The most distinctive residue at this site is a tyrosine that sits on a helix, just past the target's only tryptophan and right beside an arginine. The target is an RNA polymerase sigma factor from Paenibacillaceae, or possibly one domain of it, and the binder was a 65-residue helical minibinder.

Target sequence: MDNDIEIVERILNGDKQAFAQIIDKYKGRVFALLRRMLGHSPDTQDIAQEVFIKAYNHLNEYTPGHSFSAWLYRIAANRCIDELRKRKRRPDITGFDAEFMQGETPETAYLEKERREALEQRIMELDQSQRAVFVMRYVQHLSYQEIAERLSVPISTVQMRLYRARQKLRESMSNSGVEGEFIYEVRQS

Starting binder: MTKEEIEVYLYIYSSFLIDNGEDIDDDEVLKNMYDYIVDSTDGKFSEHMSFEEFKNYVKYFAESQ

Backbone model:
Amino acid sequence: MDNDIEIVERILNGDKQAFAQIIDKYKGRVFALLRRMLGHSPDTQDIAQEVFIKAYNHLNEYTPGHSFSAWLYRIAANRCIDELRKRKRRPDITGFDAEFMQGETPETAYLEKERREALEQRIMELDQSQRAVFVMRYVQHLSYQEIAERLSVPISTVQMRLYRARQKLRESMSNSGVEGEFIYEVRQS
Amino acid sequence: MTKEEIEVYLYIYSSFLIDNGEDIDDDEVLKNMYDYIVDSTDGKFSEHMSFEEFKNYVKYFAESQ
Repeated sequence: MDNDIEIVERILNGDKQAFAQIIDKYKGRVFALLRRMLGHSPDTQDIAQEVFIKAYNHLNEYTPGHSFSAWLYRIAANRCIDELRKRKRRPDITGFDAEFMQGETPETAYLEKERREALEQRIMELDQSQRAVFVMRYVQHLSYQEIAERLSVPISTVQMRLYRARQKLRESMSNSGVEGEFIYEVRQS
Repeated sequence: MTKEEIEVYLYIYSSFLIDNGEDIDDDEVLKNMYDYIVDSTDGKFSEHMSFEEFKNYVKYFAESQ
């Protein structure tokens, strides 16, 4: 309805309640981006809240002439980077895991549940070796070298299994629309 | 910057461009975003990724959607 710059100007002129429009517009996007980068965890919800609190408190630093959503995503990116750095400094939790197992946040609504279930169905149709490397790479975020070491296979075997897994998922999901975020993440790593 | 940090910026801002329907075939759109990321990182991003590499990433990202 109103563009972001108009809403921001209202907030800066004293209409603090207008910030709720920013939260309503961006909360789903910010949460989805943070969840993709940081995983399904209760901390991701708290981190999303921190992003909006920081945006509100620093709103006067936004420079008109740049996209407001890009400015907001900069705050999200910086917080995401801070969290990734913290995780690397805590090696005693490396054996404790499964962002994969923490997909139980209730605010991710029925639409994301249905998409997740459809994707999970297609992943379960992969054979076991393809599924193992796919999960290690794209859910657990292990490198090709780490996967090869954990499975005691050459890196070339990891690459081939991931290629075949991606090919099969692409073919089976061409009409569904759940392909983009996971498959693209796979290709970039 | 680490590889992981670069990937956060690439993912977030590629997702932004696609989600907002920006014209990613318009080099000025991509240049404006690249410059914003470079400014946001005090120039560090450009030490690791050129504008041409950024363009290739965004277009590859879009084709994967």

All structures and outcomes here are a structural model's predictions, plausible but never verified by measurement. Each design was built on the best one so far, which I call the reference, and every replacement was in the binder.

## Design 1: position 5

The first replacement was glutamate 5 to aspartate, in helix 1. The starting binder had no reliable placement on the target, so Glu5 had no contacts to assign. Compared with the start, the variant was predicted to bind better, and it became the reference.

Asp5 packed against the target's Ile81 and formed a salt bridge with Arg85. Since the charge was unchanged, the shorter side chain probably held its carboxylate in a more useful place.

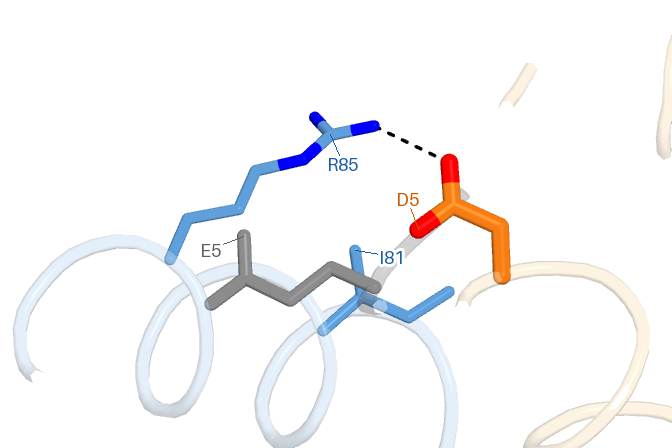
Glutamate 5 to aspartate, with the old side chain in gray, the new one in orange and the target's Ile81 and Arg85 in blue. In every panel, a dashed line is a polar contact in that particular model; a bond that most other predictions lack is treated as absent in the text.

## Design 2: positions 3, 15, 53 and 60

This design combined lysine 3 to glutamate and serine 15 to methionine in helix 1 with glutamate 53 to valine and tyrosine 60 to phenylalanine in helix 4. Ser15 had grazed the target's Leu33, while the others had no stable contacts. Predicted binding went up, and all four were carried forward.

The binder shifted. Glu3 paired with the target's Arg164, Met15 packed on Leu33, Val53 on Tyr163, and Phe60 on Leu162, Tyr163 and Arg166. The binder's Glu7 also reached the target's Met160 and Arg164, and its Tyr11 reached Ser156. Better charge pairing and more nonpolar contact may both have helped, but no single replacement could be credited.

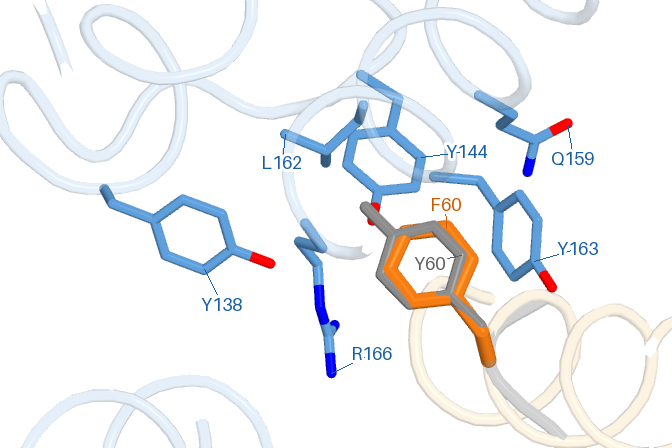
Tyrosine 60 to phenylalanine, superimposed near the target's Leu162, Tyr163 and Arg166.

## Design 3: position 16

Next came phenylalanine 16 to serine, in helix 1, where the ring had rested on the target's Ser69, Ala70 and Tyr73. In the model this seemed to hurt binding badly, and the reference stayed.

The variant had no dependable pose. Small target side chains like serine and alanine leave room for a ring to lie close against the helix, and Ser16 was presumably too small and polar to cover that surface.

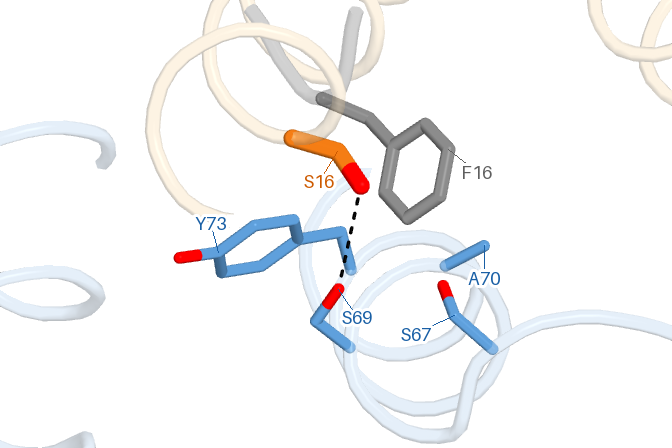
Phenylalanine 16 to serine, beside the target's Ser69, Ala70 and Tyr73.

## Design 4: position 48

Histidine 48 to phenylalanine changed a helix 3 residue with no lasting target contact. Set against the reference, its predicted binding was judged better, so Phe48 was kept.

Phe48 made no lasting contact either. The pose moved, and the binder's Glu4 gained a salt bridge to the target's Lys88. Meanwhile Glu3 and Glu7 lost theirs to Arg164, and Glu7 left Met160. These contacts did not clearly explain the gain.

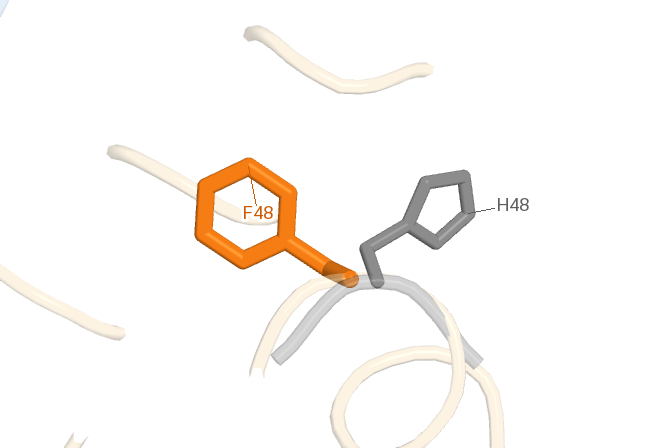
Histidine 48 to phenylalanine, superimposed, with no target residue close enough to draw.

## Design 5: position 5

Aspartate 5 to serine replaced the residue lying against the target's Ile81 and paired with Arg85. Computed binding dropped sharply, and Asp5 stayed.

No convincing pose remained. Serine can hydrogen bond but cannot supply a negative charge. Taken with the earlier glutamate, this suggested that both charge and length mattered here.

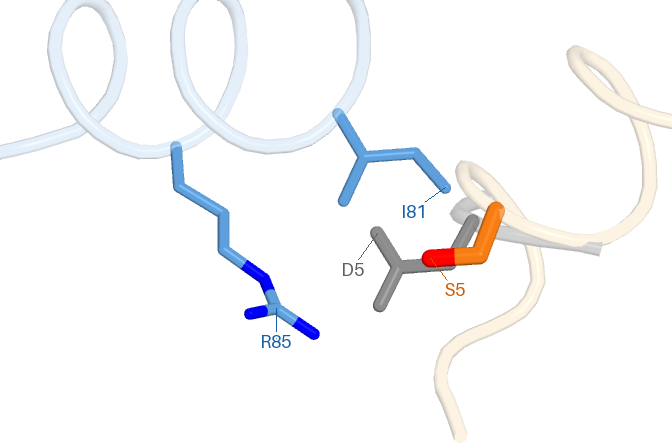
Aspartate 5 to serine, overlaid on the reference pose beside the target's Ile81 and Arg85.

## Design 6: positions 5, 11, 36 and 57

The replacements were aspartate 5 to asparagine, tyrosine 11 to serine, tyrosine 36 to arginine and tyrosine 57 to tryptophan. Asp5 had engaged the target's Ile81 and Arg85. Tyr11 had packed on the target's Leu33, Arg36 and Met37, also hydrogen bonding to that arginine. Tyr36, in helix 2, had rested on His66, Ala70 and Arg74, while Tyr57 had no steady partner. The set appeared very damaging to predicted binding and was dropped.

The model could not place this binder with confidence. Losing the acid, losing aromatic packing and putting a positive charge near the target's Arg74 were all plausible causes.

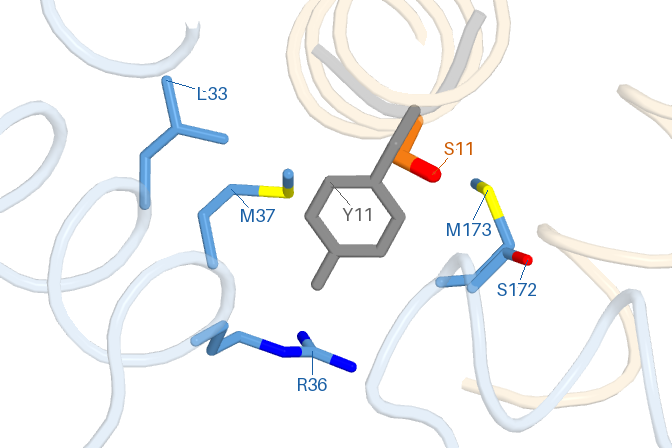
Tyrosine 11 to serine, overlaid on the reference pose near the target's Leu33, Arg36 and Met37.

## Design 7: position 52

Glutamate 52 to valine altered a helix 4 residue with no consistent hold on the target. The variant was predicted to bind worse than the reference and was set aside.

Val52 found no partner, the pose shifted, and the binder's Glu4 lost its salt bridge to the target's Lys88. The effect may have been indirect, since valine suits helices less well than glutamate does.

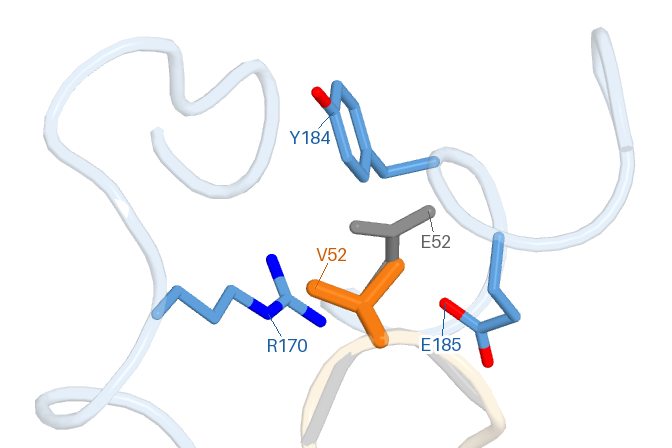
Glutamate 52 to valine, superimposed near the target's Arg170, Tyr184 and Glu185.

## Design 8: position 65

At the binder's C-terminus, glutamine 65 to histidine replaced a residue that hydrogen bonded to the target's Arg36. Predicted binding stayed about where it was, and Gln65 was retained.

The pose shifted and His65 made no stable contact. A hydrogen bond from a presumably mobile chain end seems to have been worth little.

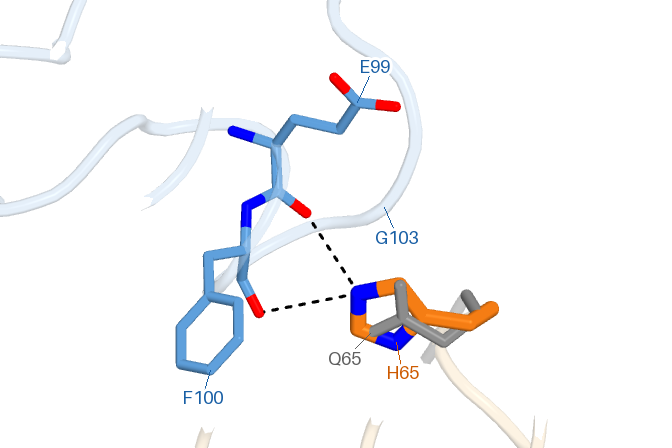
Glutamine 65 to histidine, superimposed near the target's Glu99, Phe100 and Gly103.

## Design 9: position 61

Phenylalanine 61 to methionine, in helix 4, involved another residue without a steady target contact. This seemed to hurt modelled binding severely, so the reference held.

Met61 packed on the target's Gln159, but the binder moved. Its Ile12 lost the target's Leu33, Asp19 lost its hydrogen bond to Tyr73, and Tyr36 left His66. The ring may have braced the binder's own helices, in which case a new contact was poor compensation.

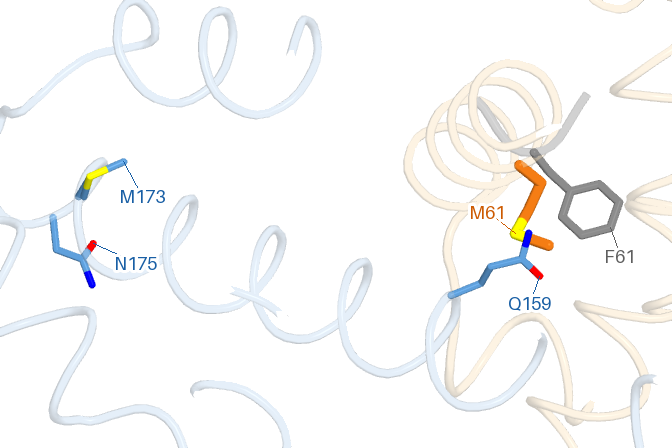
Phenylalanine 61 to methionine, near the target's Gln159, Met173 and Asn175.

## Design 10: positions 7, 11, 40 and 56

This design brought together glutamate 7 to leucine, tyrosine 11 to methionine, serine 40 to asparagine and asparagine 56 to valine. Tyr11 had contacted the target's Leu33, Arg36 and Met37, and Ser40 had hydrogen bonded to Arg74. The other two had no firm partners. Against the reference, predicted binding was judged far worse, and none was kept.

The binder adopted a different pose. Leu7 packed on the target's Ile93 and Met101, Met11 on Arg36, Met37 and Ile93, and Val56 on Phe100, while Asn40 bonded to and packed on Arg74. The added nonpolar surface may have encouraged a poorer arrangement, though the individual effects could not be separated.

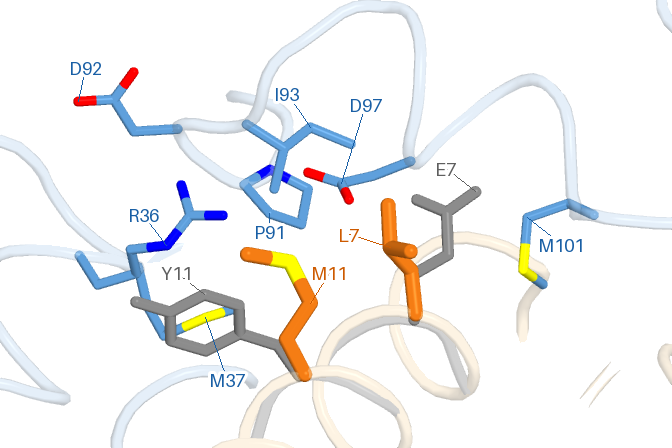
Tyrosine 11 to methionine and glutamate 7 to leucine, superimposed near the target's Arg36, Met37, Ile93 and Met101.

## Design 11: position 19

Aspartate 19 to glutamate lengthened a helix 1 acid that hydrogen bonded to the target's Tyr73. Binding was predicted to rise, and this became the reference.

Glu19 kept that bond in a shifted pose. With the same partner before and after, the reason was unclear, though extra reach or glutamate's greater preference for helices could have helped.

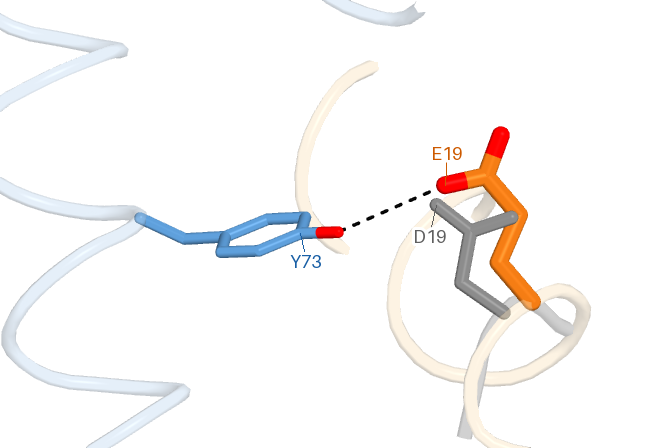
Aspartate 19 to glutamate, superimposed beside the target's Tyr73.

## Design 12: position 12

Isoleucine 12 to alanine shortened a helix 1 side chain that packed among the target's Leu33, Tyr73 and Ala77. It appeared to cost a great deal of predicted binding, and Ile12 stayed.

The variant had no well-defined placement. Isoleucine spanned residues from separate target helices, and a lone methyl group probably left that hydrophobic space unfilled.

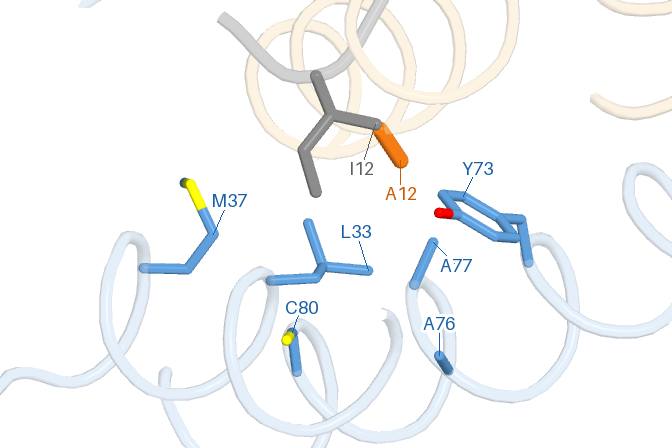
Isoleucine 12 to alanine, among the target's Leu33, Met37, Tyr73 and Ala77.

## Design 13: position 53

Valine 53 to glutamate restored the starting residue. In the current pose, Val53 lay against the target's Leu169, Arg170 and Met173. The variant was judged a better binder in the prediction and was carried forward.

Glu53 packed on the target's Tyr163 and formed a salt bridge with Arg164. The binder's Asn56 gained Tyr163, Phe60 gained Gln159, and Tyr36 bonded to the backbone of Trp71, although Tyr11 lost its hydrogen bond to the target's Arg36. Glutamate apparently seated helix 4 better, a reminder that a replacement accepted in a group need not be the best choice for its position.

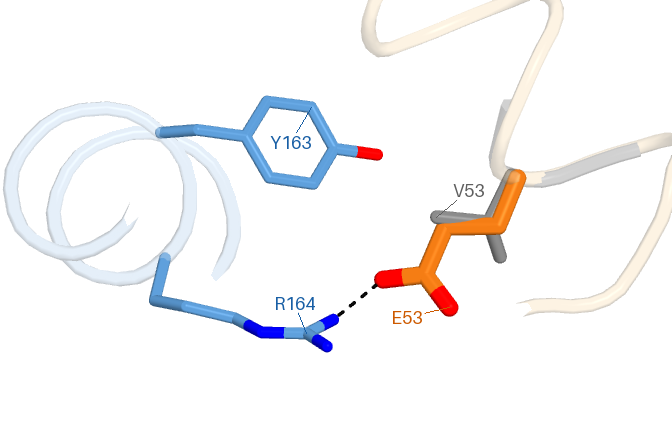
Valine 53 to glutamate, superimposed beside the target's Tyr163 and Arg164.

## Design 14: position 63

Glutamate 63 to aspartate shortened a helix 4 acid paired with the target's Arg166. Computed binding barely moved, and the reference was unchanged.

Asp63 made no steady contact, and the binder's Glu53 also lost its salt bridge to the target's Arg164. Neither pairing seemed essential, perhaps because water competes well for exposed charges.

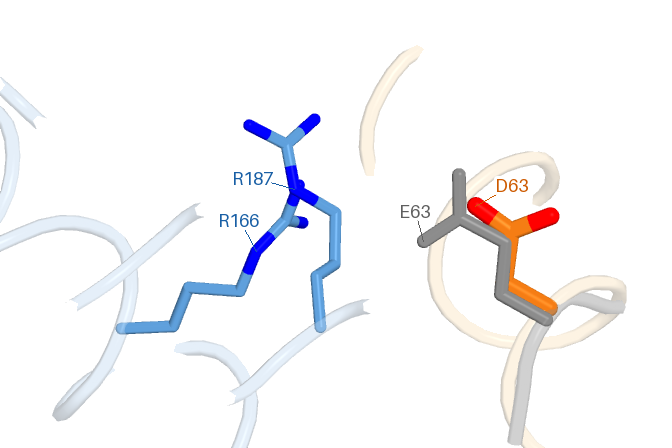
Glutamate 63 to aspartate, near the target's Arg166 and Arg187.

## Design 15: position 53

Glutamate 53 to methionine replaced the residue contacting the target's Tyr163 and Arg164. The model suggested that this hurt binding greatly, so Glu53 stayed.

Met53 packed on the target's Gln159 in a shifted pose. The binder's Val8 gained Cys80 and Tyr11 gained Arg36, but Glu7 lost Thr157 and Met160, and Tyr11 lost Ile155. Both nonpolar residues tried here fared worse than glutamate in this setting. Since the salt bridge had looked dispensable, they may have done harm by favoring other placements of helix 4.

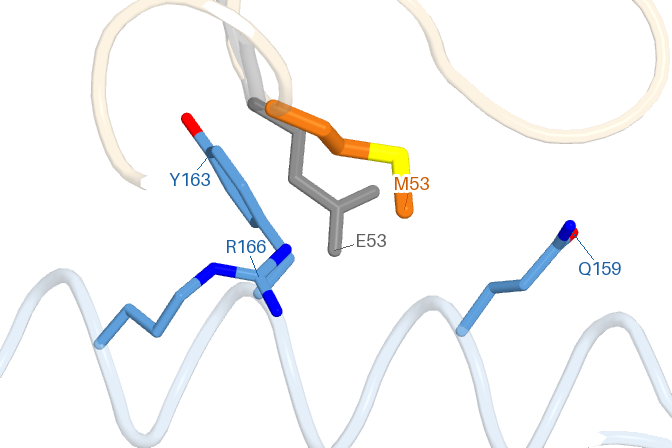
Glutamate 53 to methionine, superimposed near the target's Gln159, Tyr163 and Arg166.

## Design 16: positions 7, 9, 60 and 63

Here the replacements were glutamate 7 to leucine, tyrosine 9 to glutamine, phenylalanine 60 to histidine and glutamate 63 to tryptophan. Glu7 had bonded to the target's Thr157 and packed on Met160. Tyr9 had packed on Ala77 and Ile81 and bonded to Asn78. Phe60 had rested on Gln159, Leu162, Tyr163 and Arg166, and Glu63 had paired with Arg166. Predicted binding was judged far below the reference, and the set was discarded.

No reliable pose emerged. Helices 1 and 4 were disturbed together, so the blame could not be assigned. Leu7 appeared in both this design and design 10, but was never tested alone.

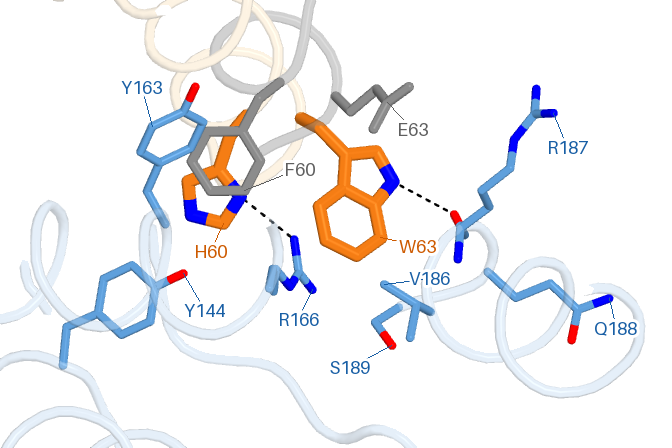
Phenylalanine 60 to histidine and glutamate 63 to tryptophan, near the target's Tyr144, Tyr163, Arg166 and Arg187.

## Design 17: position 36

Tyrosine 36 to threonine replaced the helix 2 ring that packed on the target's His66, Ala70 and Arg74 and hydrogen bonded to Arg74 and the Trp71 backbone. Modelled binding went down, and Tyr36 was retained.

Thr36 had no stable contact, and the binder's Ser40 lost its bond to the target's Arg74. Threonine also has a hydroxyl, but likely lacked the reach and flat surface needed here.

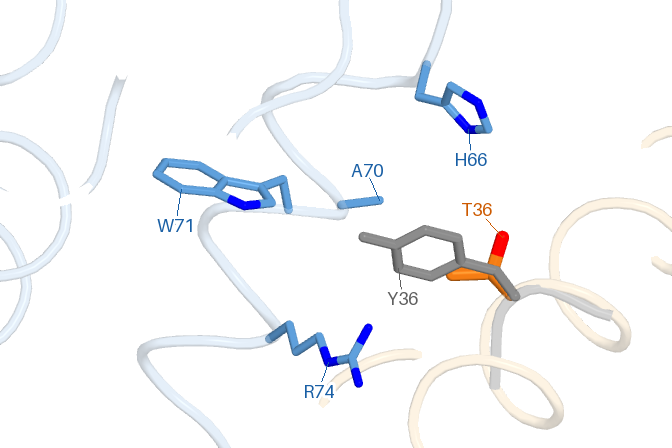
Tyrosine 36 to threonine, beside the target's His66, Ala70, Trp71 and Arg74.

## Design 18: position 11

Tyrosine 11 to phenylalanine removed the hydroxyl from a ring packed on the target's Met37, Ile155, Ser156 and Gln159. It seemed not to matter for predicted binding, and the reference stayed.

Phe11 touched the same residues, suggesting that the ring did the work in this pose.

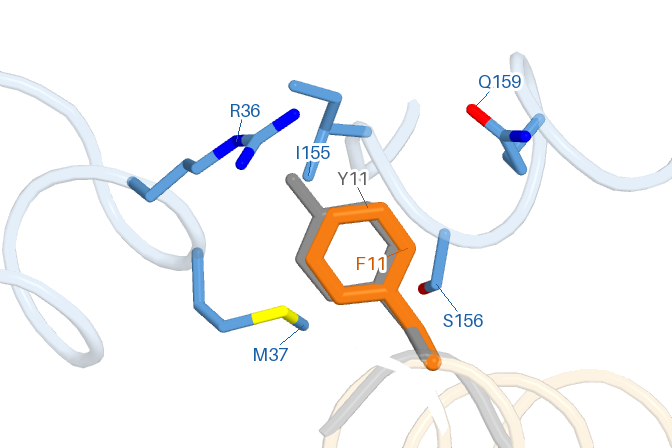
Tyrosine 11 to phenylalanine, among the target's Met37, Ile155, Ser156 and Gln159.

## The resulting binder

The best overall was design 13, predicted to bind far better than the start, with a confidently modelled interface. It carried Glu3, Asp5, Met15, Glu19, Phe48 and Phe60 as its replacements.

Final binder: MTEEDIEVYLYIYSMFLIENGEDIDDDEVLKNMYDYIVDSTDGKFSEFMSFEEFKNYVKFFAESQ

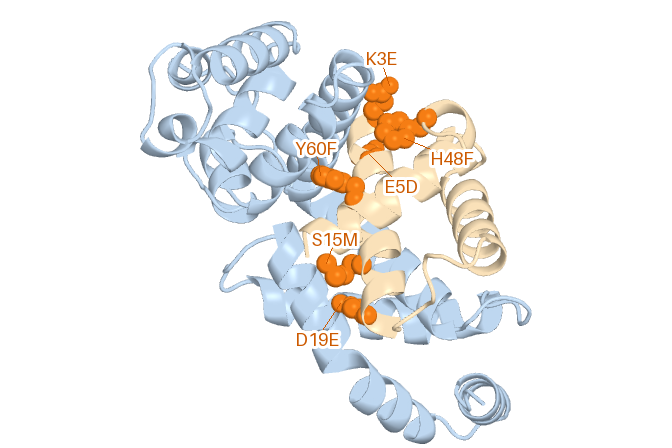
The final complex, with the target in pale blue, the binder in pale orange and side chains that differ from the start as orange spheres.

## What this target wants

The predictions favored a hydrophobic face on binder helix 1, with Ile12 and Phe16 covering the target surface around Leu33, Ala70, Tyr73 and Ala77. Shrinking either was very costly. Binder Val8, Tyr9, Tyr13 and Met15 extended this face, though none was tested alone, and position 11 accepted either tyrosine or phenylalanine.

Around that patch, the model favored acids of particular lengths: aspartate at binder position 5 for the target's Arg85, and glutamate at 19 for Tyr73 and, in the final complex, Arg29. It also preferred tyrosine at binder position 36, beside the target's Arg74.

On helix 4, glutamate was favored at 53, while Tyr57 and Phe60 lay against the target's Gln159 and Tyr163. Phenylalanine was preferred at binder positions 48 and 61, which ended up touching the target's Met160 and Gln159 but may have mattered more for the binder's own shape. Positions 63 and 65 tolerated the replacements tried.

The predictions argued against trimming the central hydrophobic side chains, neutralizing Asp5, or putting the nonpolar residues tried at 52 and 53 in place of glutamate. A new contact was no guarantee of better predicted binding when the rest of the binder moved with it.